# Side-chain swaps in a nanobody against a DUF4738 protein

This site mixes acidic side chains with aliphatic and aromatic ones, spread over strands and loops. A binder must cover the nonpolar patches while giving nearby carboxylates and backbone groups a partner or access to water. The target is a DUF4738 domain-containing protein from Bacteroidaceae, possibly a single domain of it. All structures and changes in binding described here come from computation, not experiment.

Target sequence: MSRRYLFAFMLVVGYLLSSCNETKNKINDKNTRDTISVDLSIKPGQVERKHKVIPFDSVNVDSIVGNYHVLYKTQDNGQVVTYPITDGKEKYTECYANGDVVLTINKDGKDILLNRKIQRDDFRAFIPEKEIVKYILSNFSIREVRDNEIAFDISFCIPDTDIYYPFEFIVSDNGSIKINEIIVEESDM

Starting nanobody: EVQLQASGGGLVQAGGSLRLSCAASGRVSRNGAMAWFRQAPGKEREFVTAINWSDGSTSYTDSVKGRFTISRDNAKNTVYLEMNSLKPEDTAVYYCATNTGVLLSRPDYEEFYFYWGQGTQVTVSS

Computed backbone of the complex, before any changes:
């Protein structure tokens, strides 16, 4: 197998990590839409057909990059996002659990950030109100170390779609945070 | 908040041409997409074409391929629809719509567009 396939694979993986295609694959292997939850304490005939909530896949990372020790986890934040989908002639509603990032950064024995929560709604300056309610956290990862700062990729996606909103999340050694929208260009696609 | 203004509609004979414009103001995302939808009297609104703001990639419904061309001017935050070889069945109100996230697939799903212009009437006489 040529090295050209490896490079193409890495670029495609980058797009998949930024979009909700991974969530869509999990949805397609399930009985959750068709499962009727029955609680024996509930009277027959009062069983309401509830939307199944697709769970949020948590991640834990403990990594050393340069002089930075980076600990983060992504975790269910109790938020549920609903999304009406039209697929051909079919219309249905999906329910998805959302998550937050909890980030700790230490450099040279000093905590730059300690258990800092990063959540979707922190991005309201970038994602308009009409749109942000449809997004869930889709990716958080270390991007690179720079002079006196460390950068992360963070993205949100509309579940079960290829729609996503990518950002660069930059933490300076003094603990200040800068967020930049990433512009996806032709060469990145 | 994004606001859209569609213009350029009118009355034209079959075989003629029109150019529609959709000007966006407010928070325009460089990753978003702009689309044209149309609604003929008594019919459901349907997808016509879309363009990605950042890379200029385009999509067309089959009935307009080869006749319609969508283009952008990022400096003016404006999208254009060149409509050639117009047919009476192209008669409709044409709406522009946009979103601000990256849209990789299914630009034809109108629920992916969160901002809509008021529309511009196109009438093609036989």
């Amino acid at each position: 197998m040529s090295r050209r396939y490896l490079f193409a694979f890495m670029l495609v993986v980058g797009y998949l990590l930024s979009s909700c295609n991974e969530t869509k694959n999990k949805i397609n292997d399930k009985n959750t839409r068709d499962t009727i939850s029955v609680d024996l304490s509930i009277k027959p005939g009062q069983v309401e057909r509830k939307h199944k909530v697709i769970p949020f896949d948590s991640v834990n990372v403990d990594s050393i990059v340069g002089n930075y020790h980076v600990l983060y986890k992504t975790q269910d934040n109790g938020q549920v996002v609903t999304y009406p989908i039209t697929d051909g002639k079919e219309k249905y509603t999906e329910c998805y659990a959302n998550g937050d990032v909890v980030l700790t950064i230490n450099k040279d024995g000093k905590d730059i950030l300690l258990n800092r929560k990063i959540q979707r709604d922190d991005f309201r300056a970038f994602i308009p109100e009409k749109e942000i309610v449809k997004y869930i956290l889709s990716n958080f990862s270390i991007r690179e170390v720079r002079d006196n700062e460390i950068a992360f990729d963070i993205s949100f996606c509309i579940p079960d779609t290829d729609i996503y909103y990518p950002f660069e999340f930059i933490v300076s050694d003094n603990g200040s945070i800068k967020i930049n929208e990433i512009i996806v260009e032709e060469s990145d696609m | 908040e994004v606001q859209l203004q569609a213009s350029g509609g009118g009355l034209v004979q079959a075989g003629g041409s029109l150019r529609l414009s959709c000007a966006a103001s407010g928070r325009v995302s460089r990753n978003g997409a702009m689309a044209w939808f149309r609604q003929a009297p008594g019919k459901e609104r349907e997808f016509v074409t879309a363009i990605n703001w950042s890379d200029g990639s385009t999509s067309y419904t089959d009935s307009v391929k080869g006749r319609f061309t969508i283009s952008r001017d990022n400096a003016k935050n404006t999208v254009y629809l060149e409509m050639n070889s117009l047919k009476p069945e192209d008669t409709a109100v044409y709406y522009c719509a946009t979103n601000t996230g990256v849209l990789l697939s299914r630009p034809d799903y109108e629920e992916f567009y969160f901002y809509w212009g008021q529309g511009t009437q196109v009438t093609v006489s036989s």

Residues are numbered sequentially along each chain, not by an antibody scheme. Each round makes one swap in the template, the best design so far, and is judged against it.

## Round 1: Phe112 to Leu

Swapping Phe112 to Leu in CDR3 is expected to reduce affinity. The ring rests against the target's Thr161 and Ile163, whereas the variant cannot be placed reliably. Leucine is also nonpolar but may cover too little of this patch. The starting design remains the template.

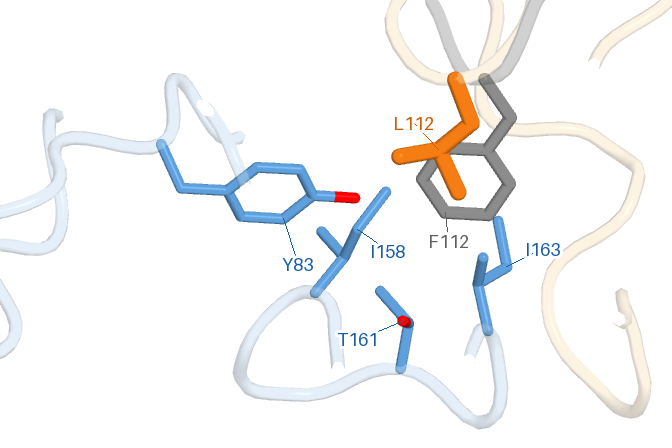
Phe112 to Leu near target Ile158, Thr161 and Ile163, with the old side chain gray, the new one orange and target residues blue. Dashes in these pictures mark polar contacts in a single prediction; the text follows the consensus of the predictions, so the two can differ.

## Round 2: Ser54 to Leu

In CDR2, Ser54 to Leu is predicted to be harmful. Serine hydrogen-bonds to the backbone of the target's Val184, and with leucine the binding mode becomes uncertain. A larger, nonpolar group may fit poorly so near the target's main chain.

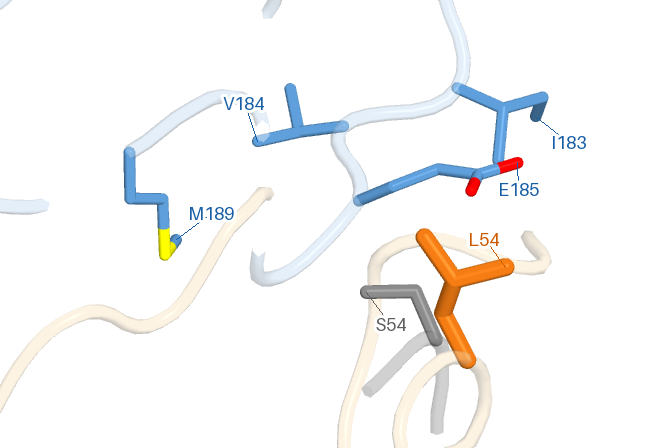
Ser54 to Leu beside target Ile183, Val184 and Glu185.

## Round 3: Val102 to Tyr

The CDR3 swap Val102 to Tyr is computed to be unfavorable. Valine pairs backbone to backbone with the target's Tyr164 and nestles among Tyr164, Pro166 and Val184. The variant has no dependable placement, perhaps because a ring crowds this space and disturbs the pairing.

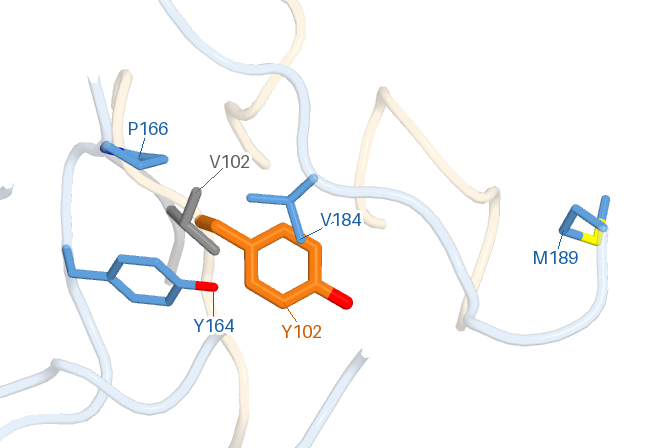
Val102 to Tyr among target Tyr164, Pro166 and Val184.

## Round 4: Asn31 to Ser

Changing Asn31 to Ser in CDR1 is expected to reduce affinity. Asparagine hydrogen-bonds to the target backbone at Ile182 and Val184 and lies against Ile183. Serine yields no trustworthy complex, and its shorter side chain probably cannot bridge the same groups.

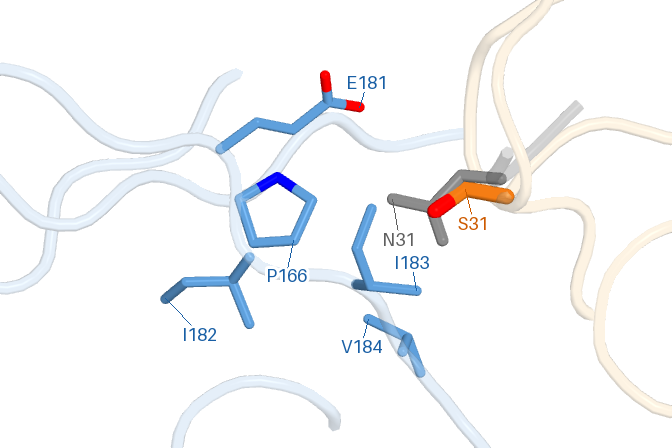
Asn31 to Ser alongside target Ile182, Ile183 and Val184.

## Round 5: Asn99 to Tyr

Asn99 to Tyr, in CDR3, is predicted to be harmless. Asparagine only grazes the target's Glu131, and tyrosine makes no lasting contact, suggesting a peripheral position. Contacts appear elsewhere, including a salt bridge from binder Glu1 to target Lys130, but bring no net benefit. The swap is not kept.

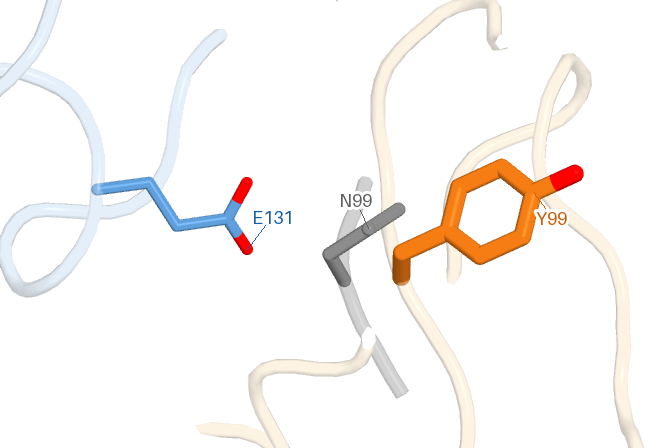
Asn99 to Tyr near target Glu131.

## Round 6: Arg27 to Tyr

Replacing CDR1's Arg27 with Tyr is expected to leave affinity about the same. Arginine leans on the target's Phe126 and hydrogen-bonds to the backbone there and at Ala125. Tyrosine keeps the Phe126 contacts, loses Ala125, touches Pro128 and hydrogen-bonds to Tyr165 and Glu181. The wider network offers no computed advantage, and the template keeps arginine.

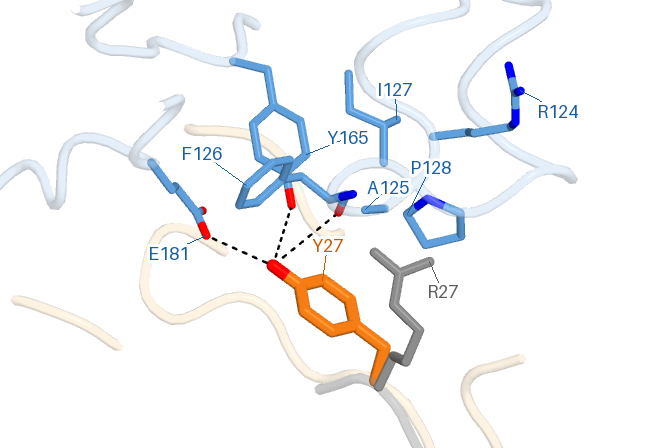
Arg27 to Tyr with target Ala125, Phe126, Pro128, Tyr165 and Glu181.

## Round 7: Arg30 to Phe

Arg30 to Phe, also in CDR1, is computed to be neutral. Both side chains lie against the target's Ile183, so arginine's aliphatic stem may serve as well as a ring. The template is unchanged.

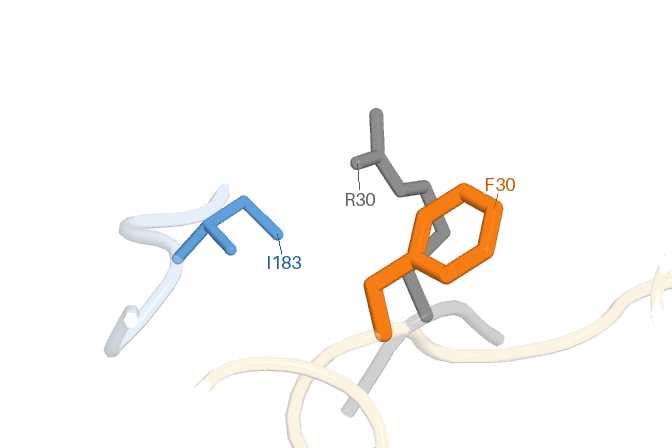
Arg30 to Phe against target Ile183.

## Round 8: Ser54 to Met

The swap of Ser54 to Met is computed to be unfavorable. Serine's hydrogen bond to the target's Val184 backbone gives way to a poorly defined complex. Methionine is more flexible than leucine yet also fares badly, which suggests trouble with bulk or nonpolar character at this CDR2 position.

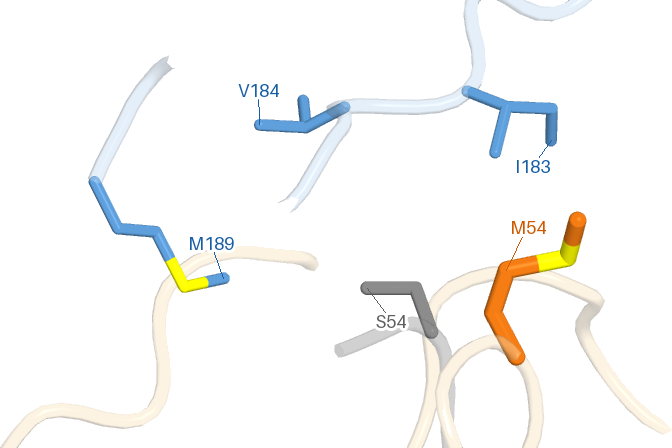
Ser54 to Met near target Ile183, Val184 and Met189.

## Round 9: Phe114 to Arg

Phe114 to Arg in CDR3 is expected to reduce affinity sharply. The ring sits against the target's Glu131 and Ile158, and no credible arrangement emerges with arginine. Although Glu131 could offer a salt bridge, a charged group probably makes a poor cover for Ile158 and may be repelled by nearby lysines.

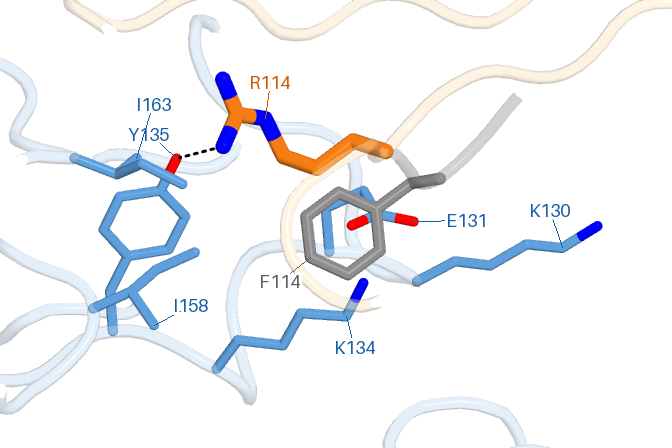
Phe114 to Arg among target Lys130, Glu131, Lys134 and Ile158.

## Round 10: Val102 to Phe

Exchanging Val102 for Phe is predicted to be harmful. Valine's fit against the target's Tyr164, Pro166 and Val184 is replaced by an unresolved binding mode. Since phenylalanine and tyrosine both fall short, the likely obstacle is the ring's size rather than tyrosine's hydroxyl.

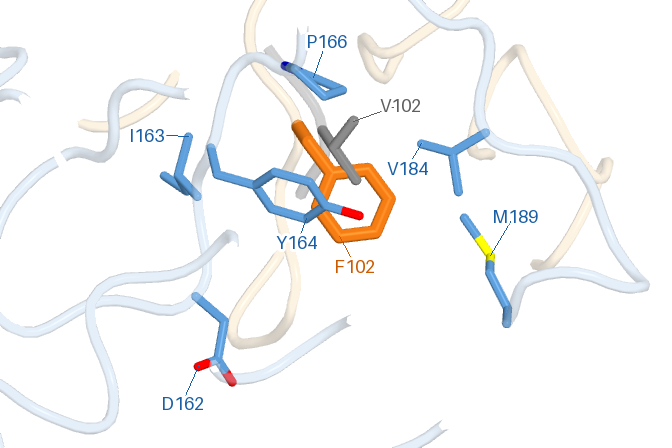
Val102 to Phe near target Tyr164, Pro166 and Val184, with the variant laid onto the earlier design's pose.

## Round 11: Asn52 to Thr

For Asn52 to Thr in CDR2, affinity is expected to change little. Neither residue holds a persistent target contact. Elsewhere, binder Arg27 gains a salt bridge to target Glu181, while binder Asp55 leaves Glu186 and the Thr100 backbone loses its bond to Tyr165. These shifts may cancel, and the swap is set aside.

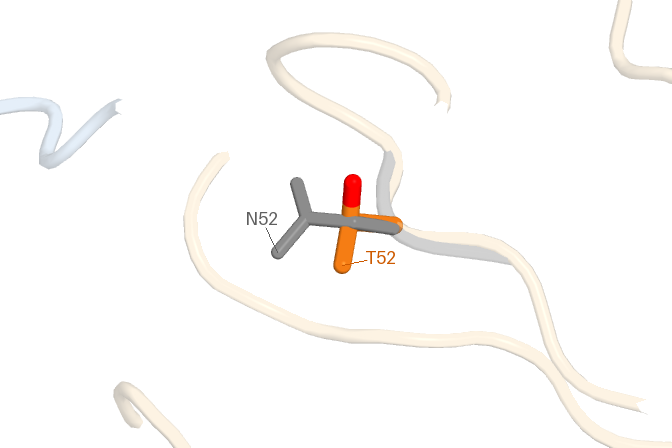
Asn52 to Thr, with the old binder laid onto the new pose and no target residue close enough to draw.

## Round 12: Thr100 to Arg

Thr100 to Arg in CDR3 is computed to be unfavorable. Threonine fits against the target's Pro128, Glu131 and Tyr165, hydrogen-bonding to Glu131 through its hydroxyl and to both Glu131 and Tyr165 through its backbone. The variant's position is uncertain. Arginine could complement the acid but is probably too long for this niche.

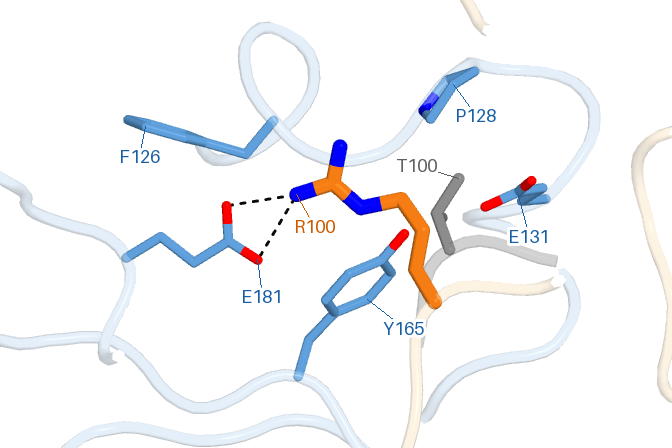
Thr100 to Arg among target Pro128, Glu131 and Tyr165.

## Round 13: Leu104 to Arg

Leu104 to Arg, in CDR3, is expected to enhance affinity. Leucine touches the target's Asp162 and Tyr164. Arginine no longer rests on Asp162 but stays against Tyr164 and adds a hydrogen bond to it. A long stem with a polar tip plausibly suits tyrosine, and positive charge may suit the acidic surroundings, though no salt bridge appears. This variant becomes the template.

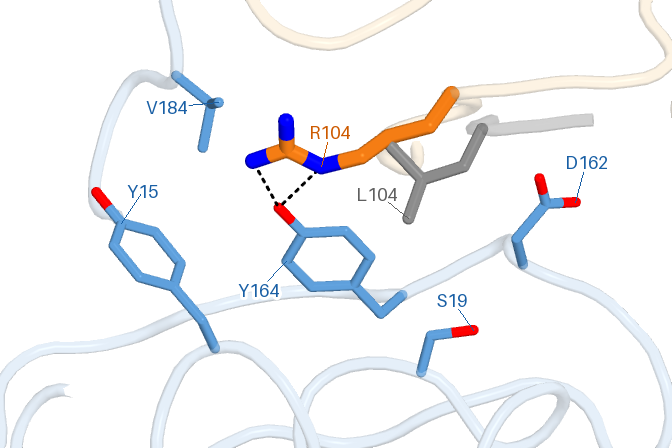
Leu104 to Arg beside target Asp162 and Tyr164.

## Round 14: Asn31 to Arg

Swapping Asn31 to Arg is predicted to be very harmful. In this template, asparagine hydrogen-bonds to the target's Glu181 as well as the Ile182 and Val184 backbone, and still touches Ile183. Arginine leaves no convincing complex. With both shorter and longer replacements faring worse, the amide's reach and geometry seem to matter.

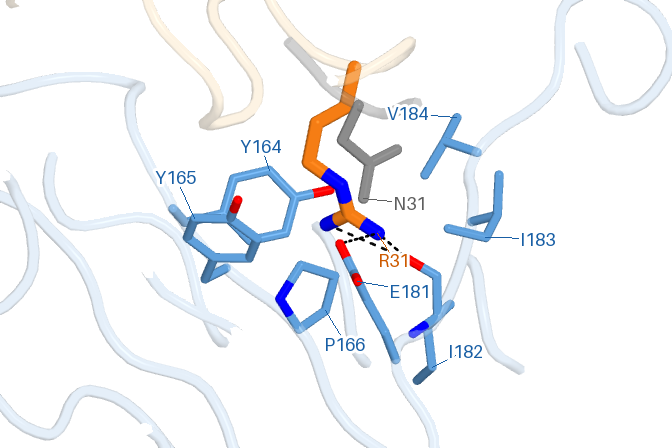
Asn31 to Arg alongside target Glu181, Ile182, Ile183 and Val184.

## Round 15: Arg27 to Gln

Arg27 to Gln is computed to be favorable. Glutamine gives up arginine's contacts with the target's Ala125 and Phe126 and simply rests on Pro128. The contacts do not explain the gain, and neither does loss of charge alone, since tyrosine made no difference on the earlier template. Gln27 joins Arg104 in the template.

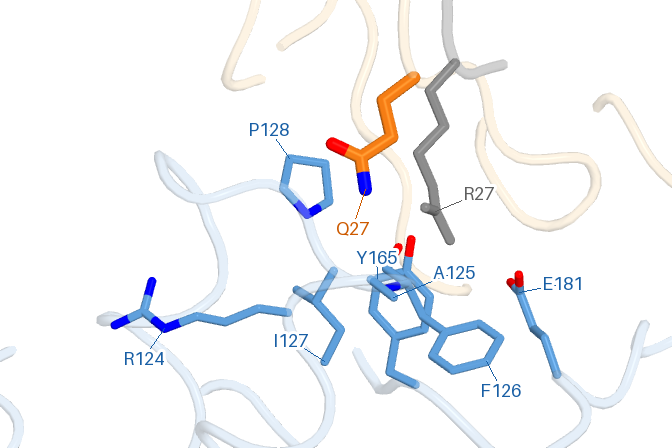
Arg27 to Gln near target Ala125, Phe126 and Pro128.

## Round 16: Asp55 to Gly

In CDR2, Asp55 to Gly is predicted to be helpful. Aspartate sits close to the like-charged Glu186 of the target, whereas glycine merely brushes Glu185, so relief of repulsion is a likely cause. Binder Arg104 also gains a backbone pairing with target Asp162, while Ser54 loses its bond to Val184. Gly55 is carried forward.

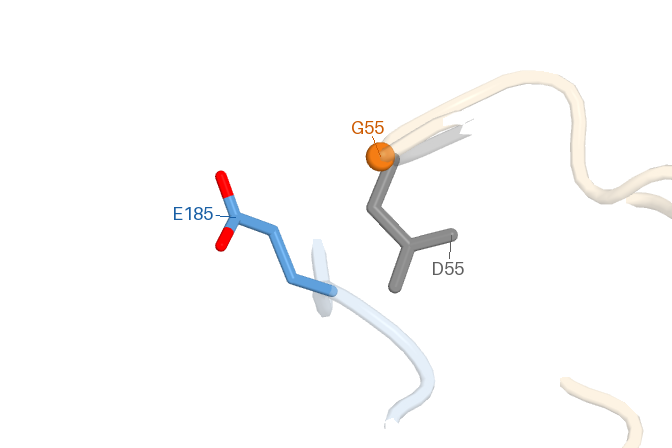
Asp55 to Gly near target Glu185, with the old binder laid onto the new pose.

## Round 17: Ser54 to Leu

On the updated template, Ser54 to Leu is expected to reduce affinity greatly. Serine now only skims the target's Ile183, Val184 and Glu185, while leucine presses against Ile183 and Glu185. The Val184 hydrogen bond is already absent, so its loss cannot be the cause. Nonpolar bulk may instead crowd the loop or shield Glu185 from water. The template keeps serine.

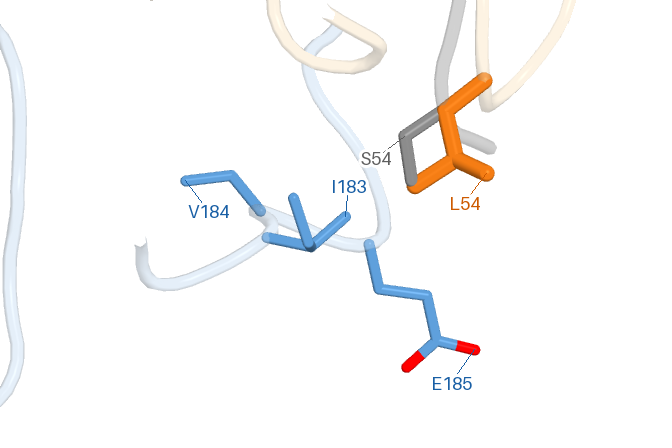
Ser54 to Leu against target Ile183, Val184 and Glu185.

## What this target wants from a binder

The best design carries Leu104 to Arg, Arg27 to Gln and Asp55 to Gly. Its modelled interface is well defined, and it is predicted to bind far better than the starting nanobody.

Best design: EVQLQASGGGLVQAGGSLRLSCAASGQVSRNGAMAWFRQAPGKEREFVTAINWSGGSTSYTDSVKGRFTISRDNAKNTVYLEMNSLKPEDTAVYYCATNTGVLRSRPDYEEFYFYWGQGTQVTVSS

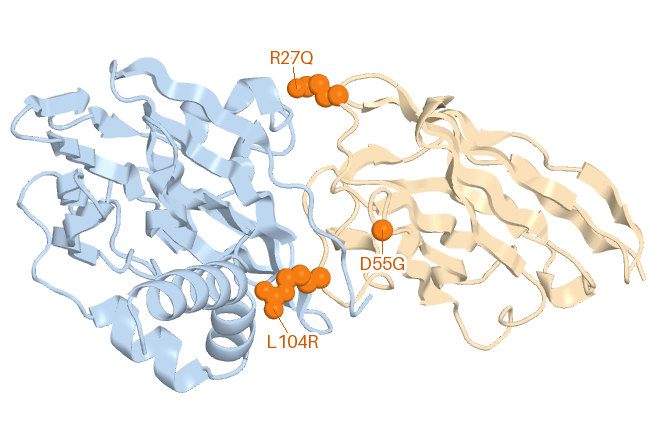
The whole final complex, with the target pale blue, the binder pale orange and the side chains that differ from the start as orange spheres.

The predictions favor an interface carried by CDR3, with support from CDR1. They call for compact residues at the close contacts: Thr100 bonding to the target's Glu131 and Tyr165, Val102 pairing with Tyr164, and the Asn31 amide meeting Glu181 and the Ile182 and Val184 backbone. Aromatic rings are preferred at binder positions 112 and 114, over the target's Ile163 and Ile158 respectively. Arginine suits position 104 beside target Tyr164, and glutamine suits position 27, for unclear reasons. In CDR2, small residues without negative charge are favored at 54 and 55, facing the acidic loop. Positions 30, 52 and 99 tolerate the swaps tried.

The predictions argue against rings at 102, nonpolar bulk at 54, a shorter side chain at 31 and an acid near the target's Glu186. They also disfavor arginine at 31, 100 and 114, even though each has a target glutamate nearby. On this surface, complementary charge appears useful only where the side chain also fits.